# Mutating a minibinder against immunity protein Imm1

The target is immunity protein Imm1 from Actinopolyspora.

Target sequence: MIISASHQHEWLHGYDADQVDQVINAVLTQGSPLQPSEVFVGEQTVTLETMDLPEYHVRVCVNPTAGYAALLFTASDLDPDRMWVSFNSKPPLEDPRLASDIDTGRYHDRFTAIPVEQARTALREFWSTGGQRPASVTWVAGDYYGRITERMTVAT

Starting binder: MDSKPRRLIEILEKAKKRAKRIMKEFMKRRRNNDDDDDDDDDDRFFHFALKFLLLYRDLKRQLKSQGDINDDVQEALEDFKELIKKLIKIIQ

Predicted complex (target, then binder):
Amino acid sequence: MIISASHQHEWLHGYDADQVDQVINAVLTQGSPLQPSEVFVGEQTVTLETMDLPEYHVRVCVNPTAGYAALLFTASDLDPDRMWVSFNSKPPLEDPRLASDIDTGRYHDRFTAIPVEQARTALREFWSTGGQRPASVTWVAGDYYGRITERMTVAT
Amino acid sequence: MDSKPRRLIEILEKAKKRAKRIMKEFMKRRRNNDDDDDDDDDDRFFHFALKFLLLYRDLKRQLKSQGDINDDVQEALEDFKELIKKLIKIIQ
């Protein structure tokens, strides 16, 4: 399995565990809270010329200074039943303001912000499982803009 | 909309219109000799190209899941694919 990350408008590729860790580290330590990365896993590299993209991918937005990231695991931008966001019941007190996408003016719900080291574990798991939703993160239903759409029980 | 093929065509037409507008803007900036801002423009056009590829993936999969034989949707999808290729070629 090969990891491909769109990072700062360039492609990074990892072909073995060490290279995968280098790609993940670059995304998480050199990323911007205004510029999410798109991460794919497949048998072939992903580029702008790839017309047969993998079924699932992870969008990652990180604030390296704050030490938090938000993840969107998605199979479709068109189907709300196939989008999940990371969930943290104890988010940072100050919202790290993680952009949901470039230039939208939209930000992830603060309850999607997870510690960056949990995001690292999740991205490594995404690669090692061949593109499955990482079990090391709590996921809830969400949307393209990083909002939580999960129905939650209201206390009576 | 009373069917999925009509909804897919609407999505495709909007996407094609947006792709054409972005291509016009990129070509306009080239003609106006705006050399100093190329890196920022390339970043935005890279972003849009990737978004269009993801949308193409989504629409192609929806077509497959329906066992689709609708020629209008297939033609619109192929037109969108060719616009994406043109956009990528221009920004490279």

All structures and binding effects here are computed predictions, not measurements.

## Phenylalanine 46 to leucine, leucine 54 to glycine

Introduced into the binder, these mutations give a predicted affinity that is compromised relative to the parent, here the starting design. Phe46 lies against the target's Ser6, His9, Trp11 and Leu48; leucine keeps only Leu48. Gly54 gives up packing against target Phe40 and His57. Both changes remove hydrophobic bulk from helix 2, and glycine may also loosen it.

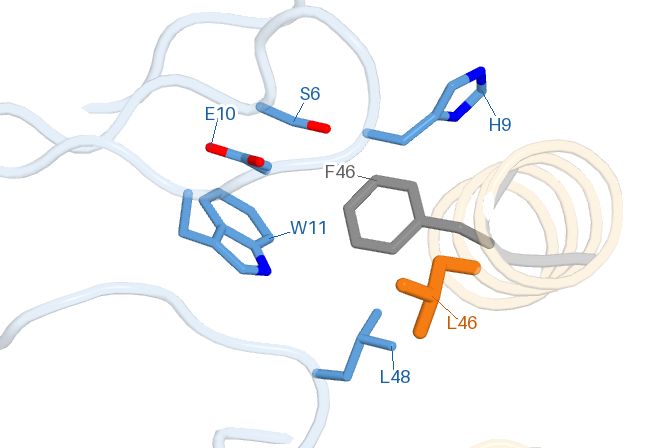
Phenylalanine 46 to leucine near target His9, Trp11 and Leu48, with the old side chain gray, the new one orange and target residues blue. Here and below, any dashes link polar atoms that lie close in one sampled model; the discussion ignores those that don't recur across predictions.

## Phenylalanine 46 to leucine, leucine 50 to histidine

There is reason to expect that this pair makes binding much weaker. The parent's Leu50 rests on target Trp11, Glu38 and Phe40, and polar histidine may suit that largely aromatic patch poorly. The variant has no reliable pose, so its contacts can't confirm this.

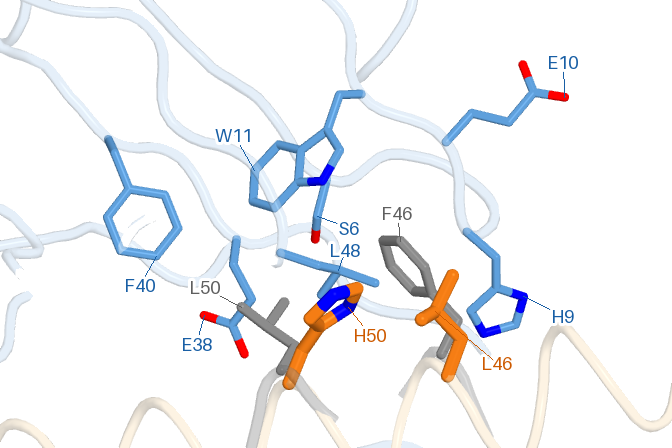
Leucine 50 to histidine and phenylalanine 46 to leucine, overlaid on the parent's pose near target Trp11 and Phe40.

## Arginine 57 to glutamate, arginine 61 to alanine

Per the model, binding after these mutations moves sharply downward. Arg57 lies along target Leu53 and hydrogen bonds to the Pro54 backbone, while Arg61 leans on Glu55. The replacements only graze the target, and the binder shifts. Losing two positive charges beside an acidic loop is a plausible cause.

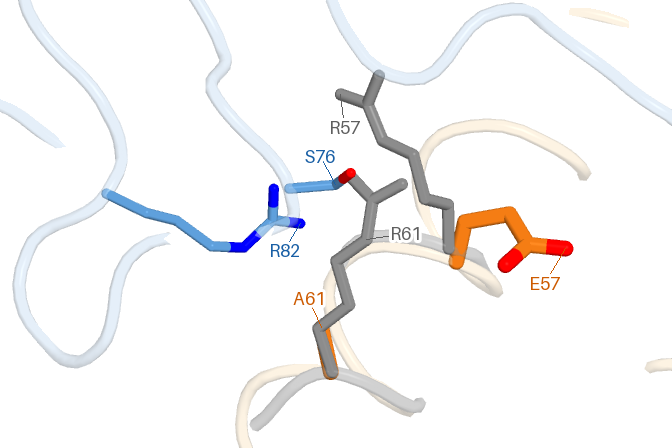
Arginine 57 to glutamate and arginine 61 to alanine near target Ser76 and Arg82, with the parent overlaid on the new pose.

## Arginine 57 to tyrosine, leucine 59 to proline

The short version for this pair: likely much worse binding. No dependable pose emerges. Tyrosine lacks the charge and flexibility of Arg57, while proline replaces a leucine that touches target Leu78 and could kink helix 2. Either might be responsible.

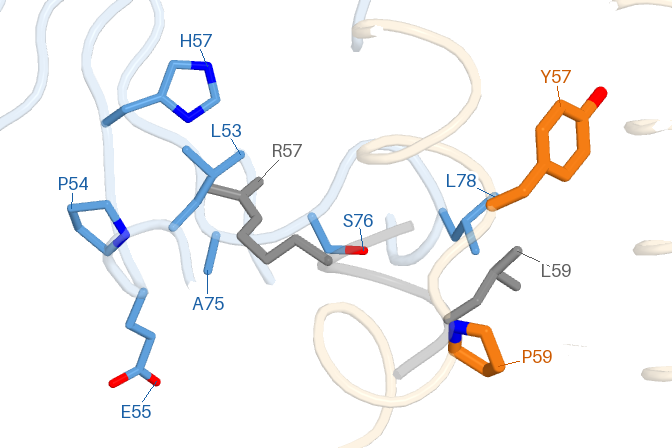
Arginine 57 to tyrosine and leucine 59 to proline, overlaid on the parent's pose near target Pro54 and Leu78.

## Tyrosine 56 to phenylalanine, aspartate 58 to methionine

Together, these mutations are likely very detrimental to binding. Tyr56 sits against target Met51, which phenylalanine only brushes. Asp58 nestles against target Ser76 and Leu78 and hydrogen bonds to the Asp77 backbone. Methionine loses all of this as the binder shifts, suggesting a spot better suited to a short polar residue.

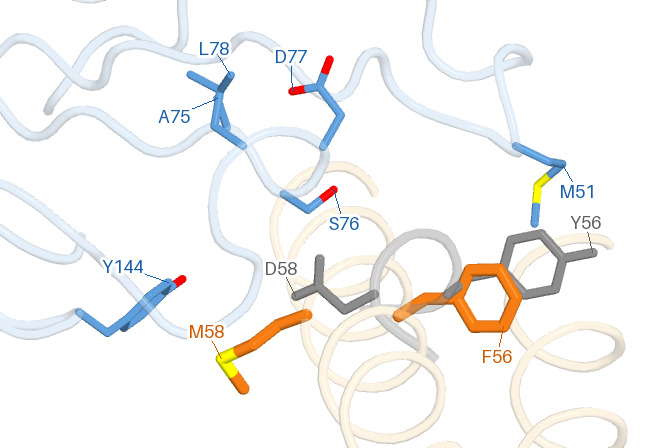
Aspartate 58 to methionine and tyrosine 56 to phenylalanine, with target Met51, Ser76, Leu78 and Tyr144.

## Isoleucine 11 to glutamate, aspartate 43 to serine

Introduced into the binder, this pair gives a predicted affinity that is roughly conserved, and the parent stays. Ile11, in helix 1, only skims target Leu78, so Glu11 has little contact to lose. Ser43 still touches target His9 but drops aspartate's hydrogen bonds. The pose shifts, and a new salt bridge from binder Lys4 to target Asp81 may compensate.

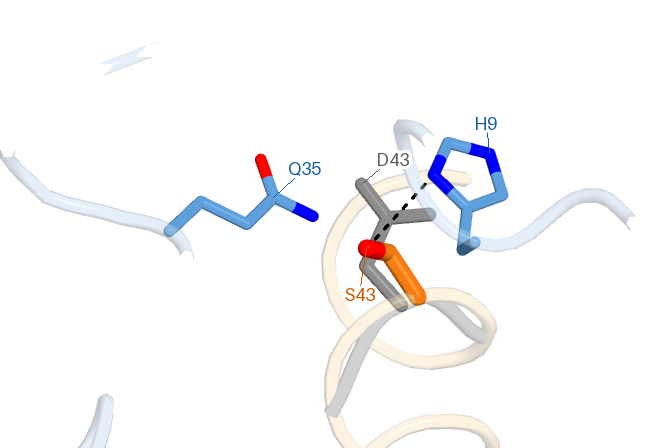
Aspartate 43 to serine beside target His9 and Gln35.

## Phenylalanine 46 to leucine, aspartate 58 to methionine

There is reason to expect that combining these makes binding far weaker. The binder has no convincing placement. Presumably, shrinking the side chain over target Trp11 while putting a greasy one beside Ser76 disturbs two separate footholds, though neither mutation is tested alone.

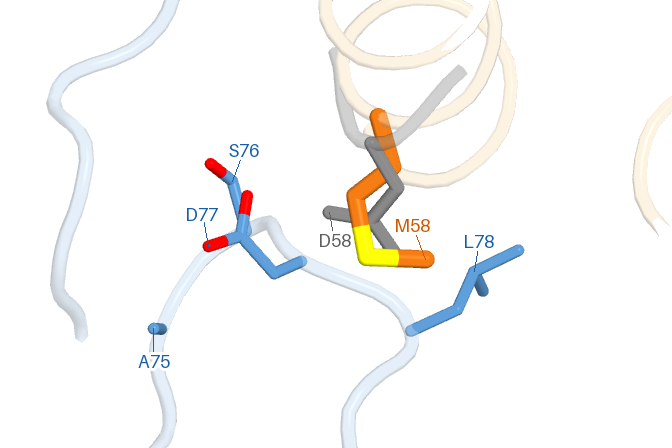
Aspartate 58 to methionine beside target Ser76, Asp77 and Leu78.

## Leucine 50 to serine, lysine 60 to leucine

Per the model, binding after this pair moves steeply downward, with no trustworthy pose. Serine is probably too small and polar to cover target Trp11 and Phe40. Leucine cannot reproduce Lys60's salt bridge to target Asp52 or its hydrogen bond to the Met51 backbone.

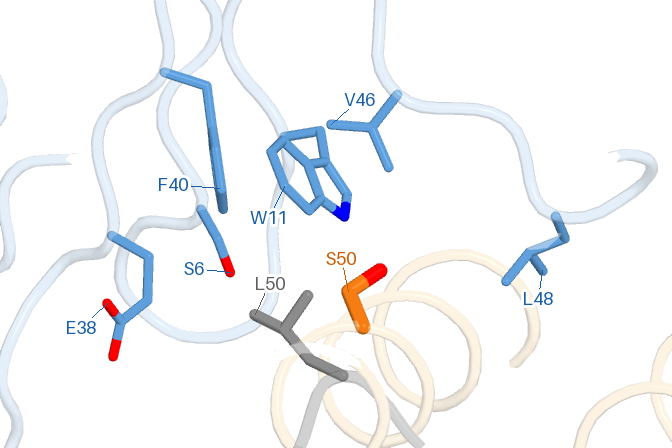
Leucine 50 to serine near target Trp11, Glu38 and Phe40.

## Aspartate 43 to asparagine, aspartate 58 to asparagine

The short version for these two: likely no real change in binding, so the parent is retained. Asn43 hydrogen bonds to target His9 and now Gln35. Asn58 stays against target Ser76 and Leu78, shedding both the backbone hydrogen bond and the repulsion at Asp77. Neither position seems to need its negative charge.

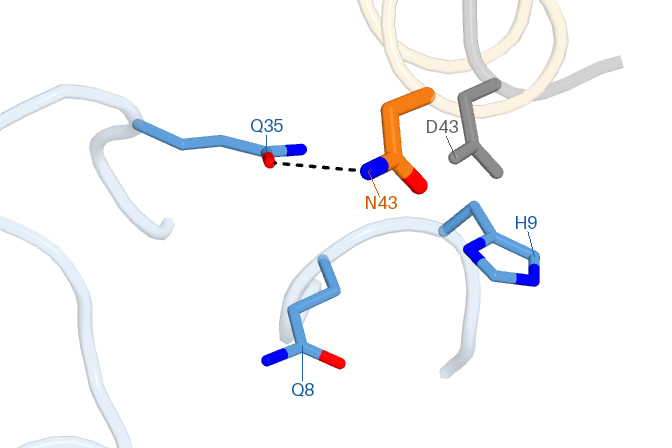
Aspartate 43 to asparagine with target Gln8, His9 and Gln35.

## Phenylalanine 48 to leucine, leucine 54 to isoleucine

This pair is likely beneficial for binding, and the variant becomes the parent. Binder Phe48 has no stable target contact, and its replacement just reaches Asp103. Ile54 keeps leucine's contacts with target Phe40, Leu53 and His57 and adds Glu38. Its branched shape may fit better, but the mutations share the credit. Binder Lys51 loses its salt bridge to target Glu38, which appears dispensable.

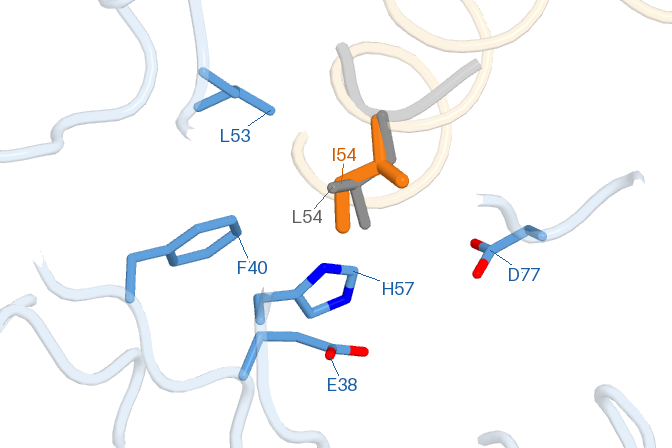
Leucine 54 to isoleucine among target Glu38, Phe40, Leu53 and His57.

## Phenylalanine 46 to proline, leucine 50 to lysine

Introduced into the new parent, these mutations give a predicted affinity that is compromised. Pro46 abandons the ring's broad contact around target Trp11, only grazing Leu48. Lys50 still lies against target Trp11 and Glu38 and hydrogen bonds to Ser6, but loses Leu48. That bond apparently cannot offset the lost packing.

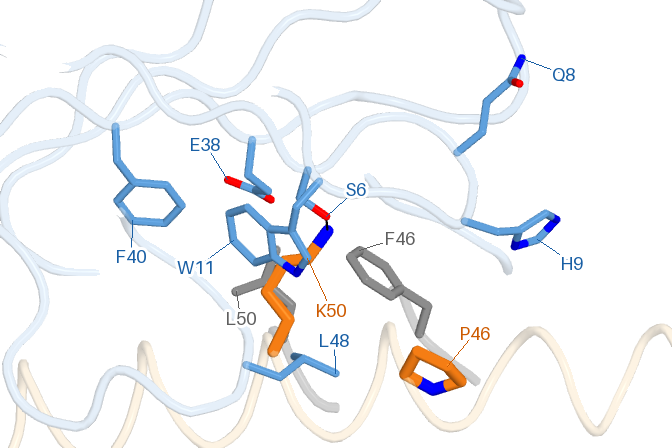
Leucine 50 to lysine and phenylalanine 46 to proline near target Ser6, Trp11, Glu38 and Leu48.

## Lysine 60 to leucine, glutamine 62 to histidine

There is reason to expect that this pair makes binding much weaker. Lys60's salt bridge to target Asp52 and Gln62's hydrogen bond to target Ser76 disappear, and neither replacement holds a lasting contact. Both variants carrying Leu60 fare badly, which points to the lysine without isolating it.

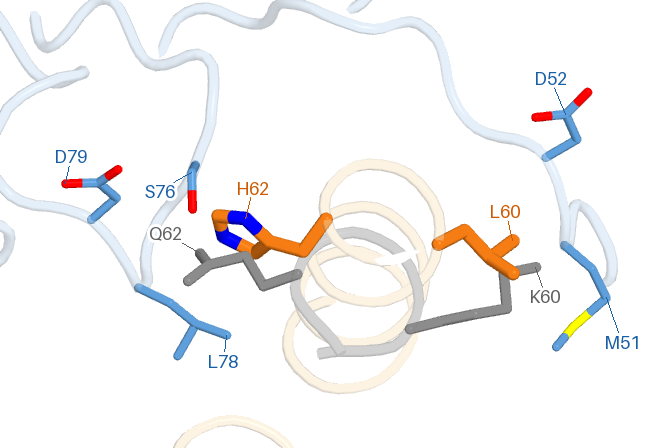
Glutamine 62 to histidine and lysine 60 to leucine near target Asp52 and Ser76.

## Arginine 44 to tryptophan, leucine 50 to valine

Per the model, binding after these mutations moves neither up nor down appreciably, and the parent stands. Trp44 trades a salt bridge with target Asp103 for packing against Ile102. Val50 keeps target Trp11 and Glu38 but loses Leu48. A smaller hydrophobic residue seems tolerable here, though a gain and a loss could be canceling.

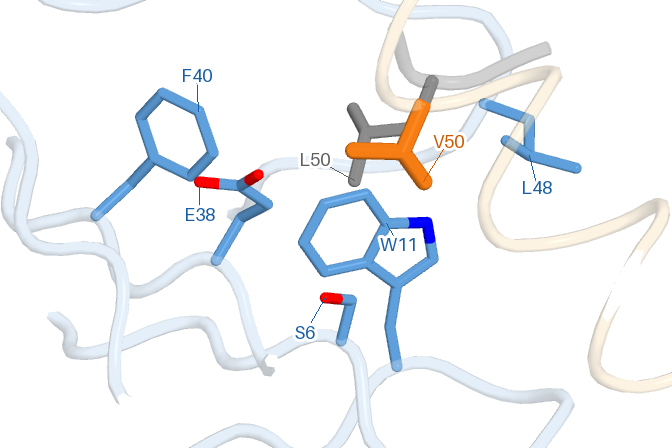
Leucine 50 to valine near target Trp11, Glu38 and Leu48.

## Histidine 47 to valine, leucine 53 to tryptophan

The short version for this pair: likely far worse binding. His47 hydrogen bonds to target Gln35 and the Gln8 backbone; valine can do neither and just rests on His9. Binder Leu53 fits among target Leu48, Thr50, Met51 and Leu53. Tryptophan keeps only the last two, perhaps because it is too bulky.

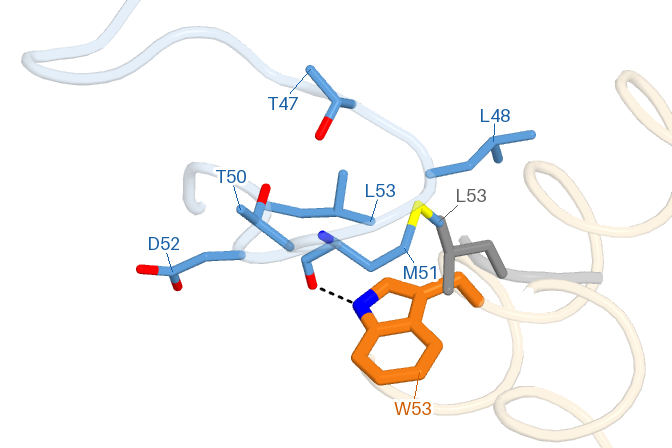
Leucine 53 to tryptophan near target Leu48, Thr50, Met51 and Leu53.

## Arginine 44 to tyrosine, histidine 47 to glutamine

These mutations are likely beneficial for binding, and both are kept. Tyr44 settles against target Ile102, and binder Lys51 takes over Arg44's salt bridge to Asp103. Gln47 preserves packing with target Gln35 and Ile102, exchanging histidine's hydrogen bonds for one to the Pro36 backbone. Adding an aromatic contact while keeping Asp103 paired may explain the gain.

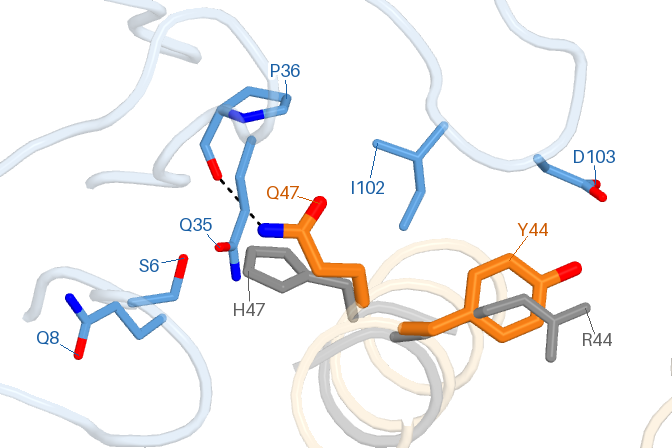
Histidine 47 to glutamine and arginine 44 to tyrosine with target Gln35, Pro36, Ile102 and Asp103.

## What this target wants

The best design carries Tyr44, Gln47, Leu48 and Ile54, and is predicted to bind far better than the start.

Final binder: MDSKPRRLIEILEKAKKRAKRIMKEFMKRRRNNDDDDDDDDDDYFFQLALKFLILYRDLKRQLKSQGDINDDVQEALEDFKELIKKLIKIIQ

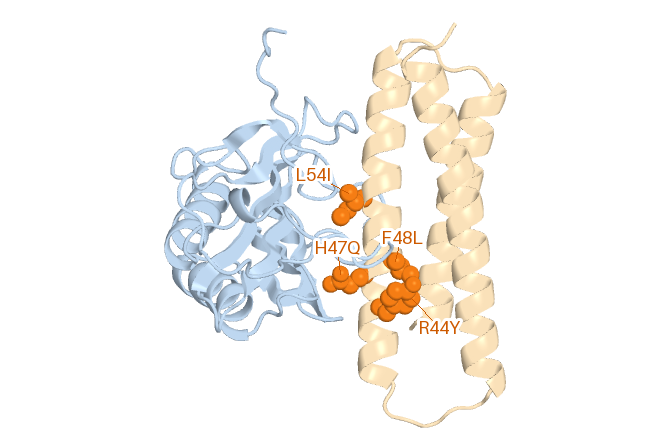
The final complex, with the target pale blue, the binder pale orange and the mutated side chains as orange spheres.

Helix 2 carries most of the interface, and since mutations come in pairs, individual preferences are inferences. The predictions favor a hydrophobic center: phenylalanine at binder position 46 and leucine or valine at 50 over target Trp11, leucine at 53 by target Met51, and isoleucine at 54 against target Phe40.

Around that center, they favor tyrosine at 44 against target Ile102, a hydrogen-bonding side chain at 47, and short polar residues at 43 and 58. Lys51, Arg57, Lys60 and Arg61 supply positive charge along the target's acidic loops.

They disfavor shrinking Phe46, polar residues at 50, tryptophan at 53, methionine at 58, glycine or proline in helix 2, and removing the positive charges at 57, 60 and 61.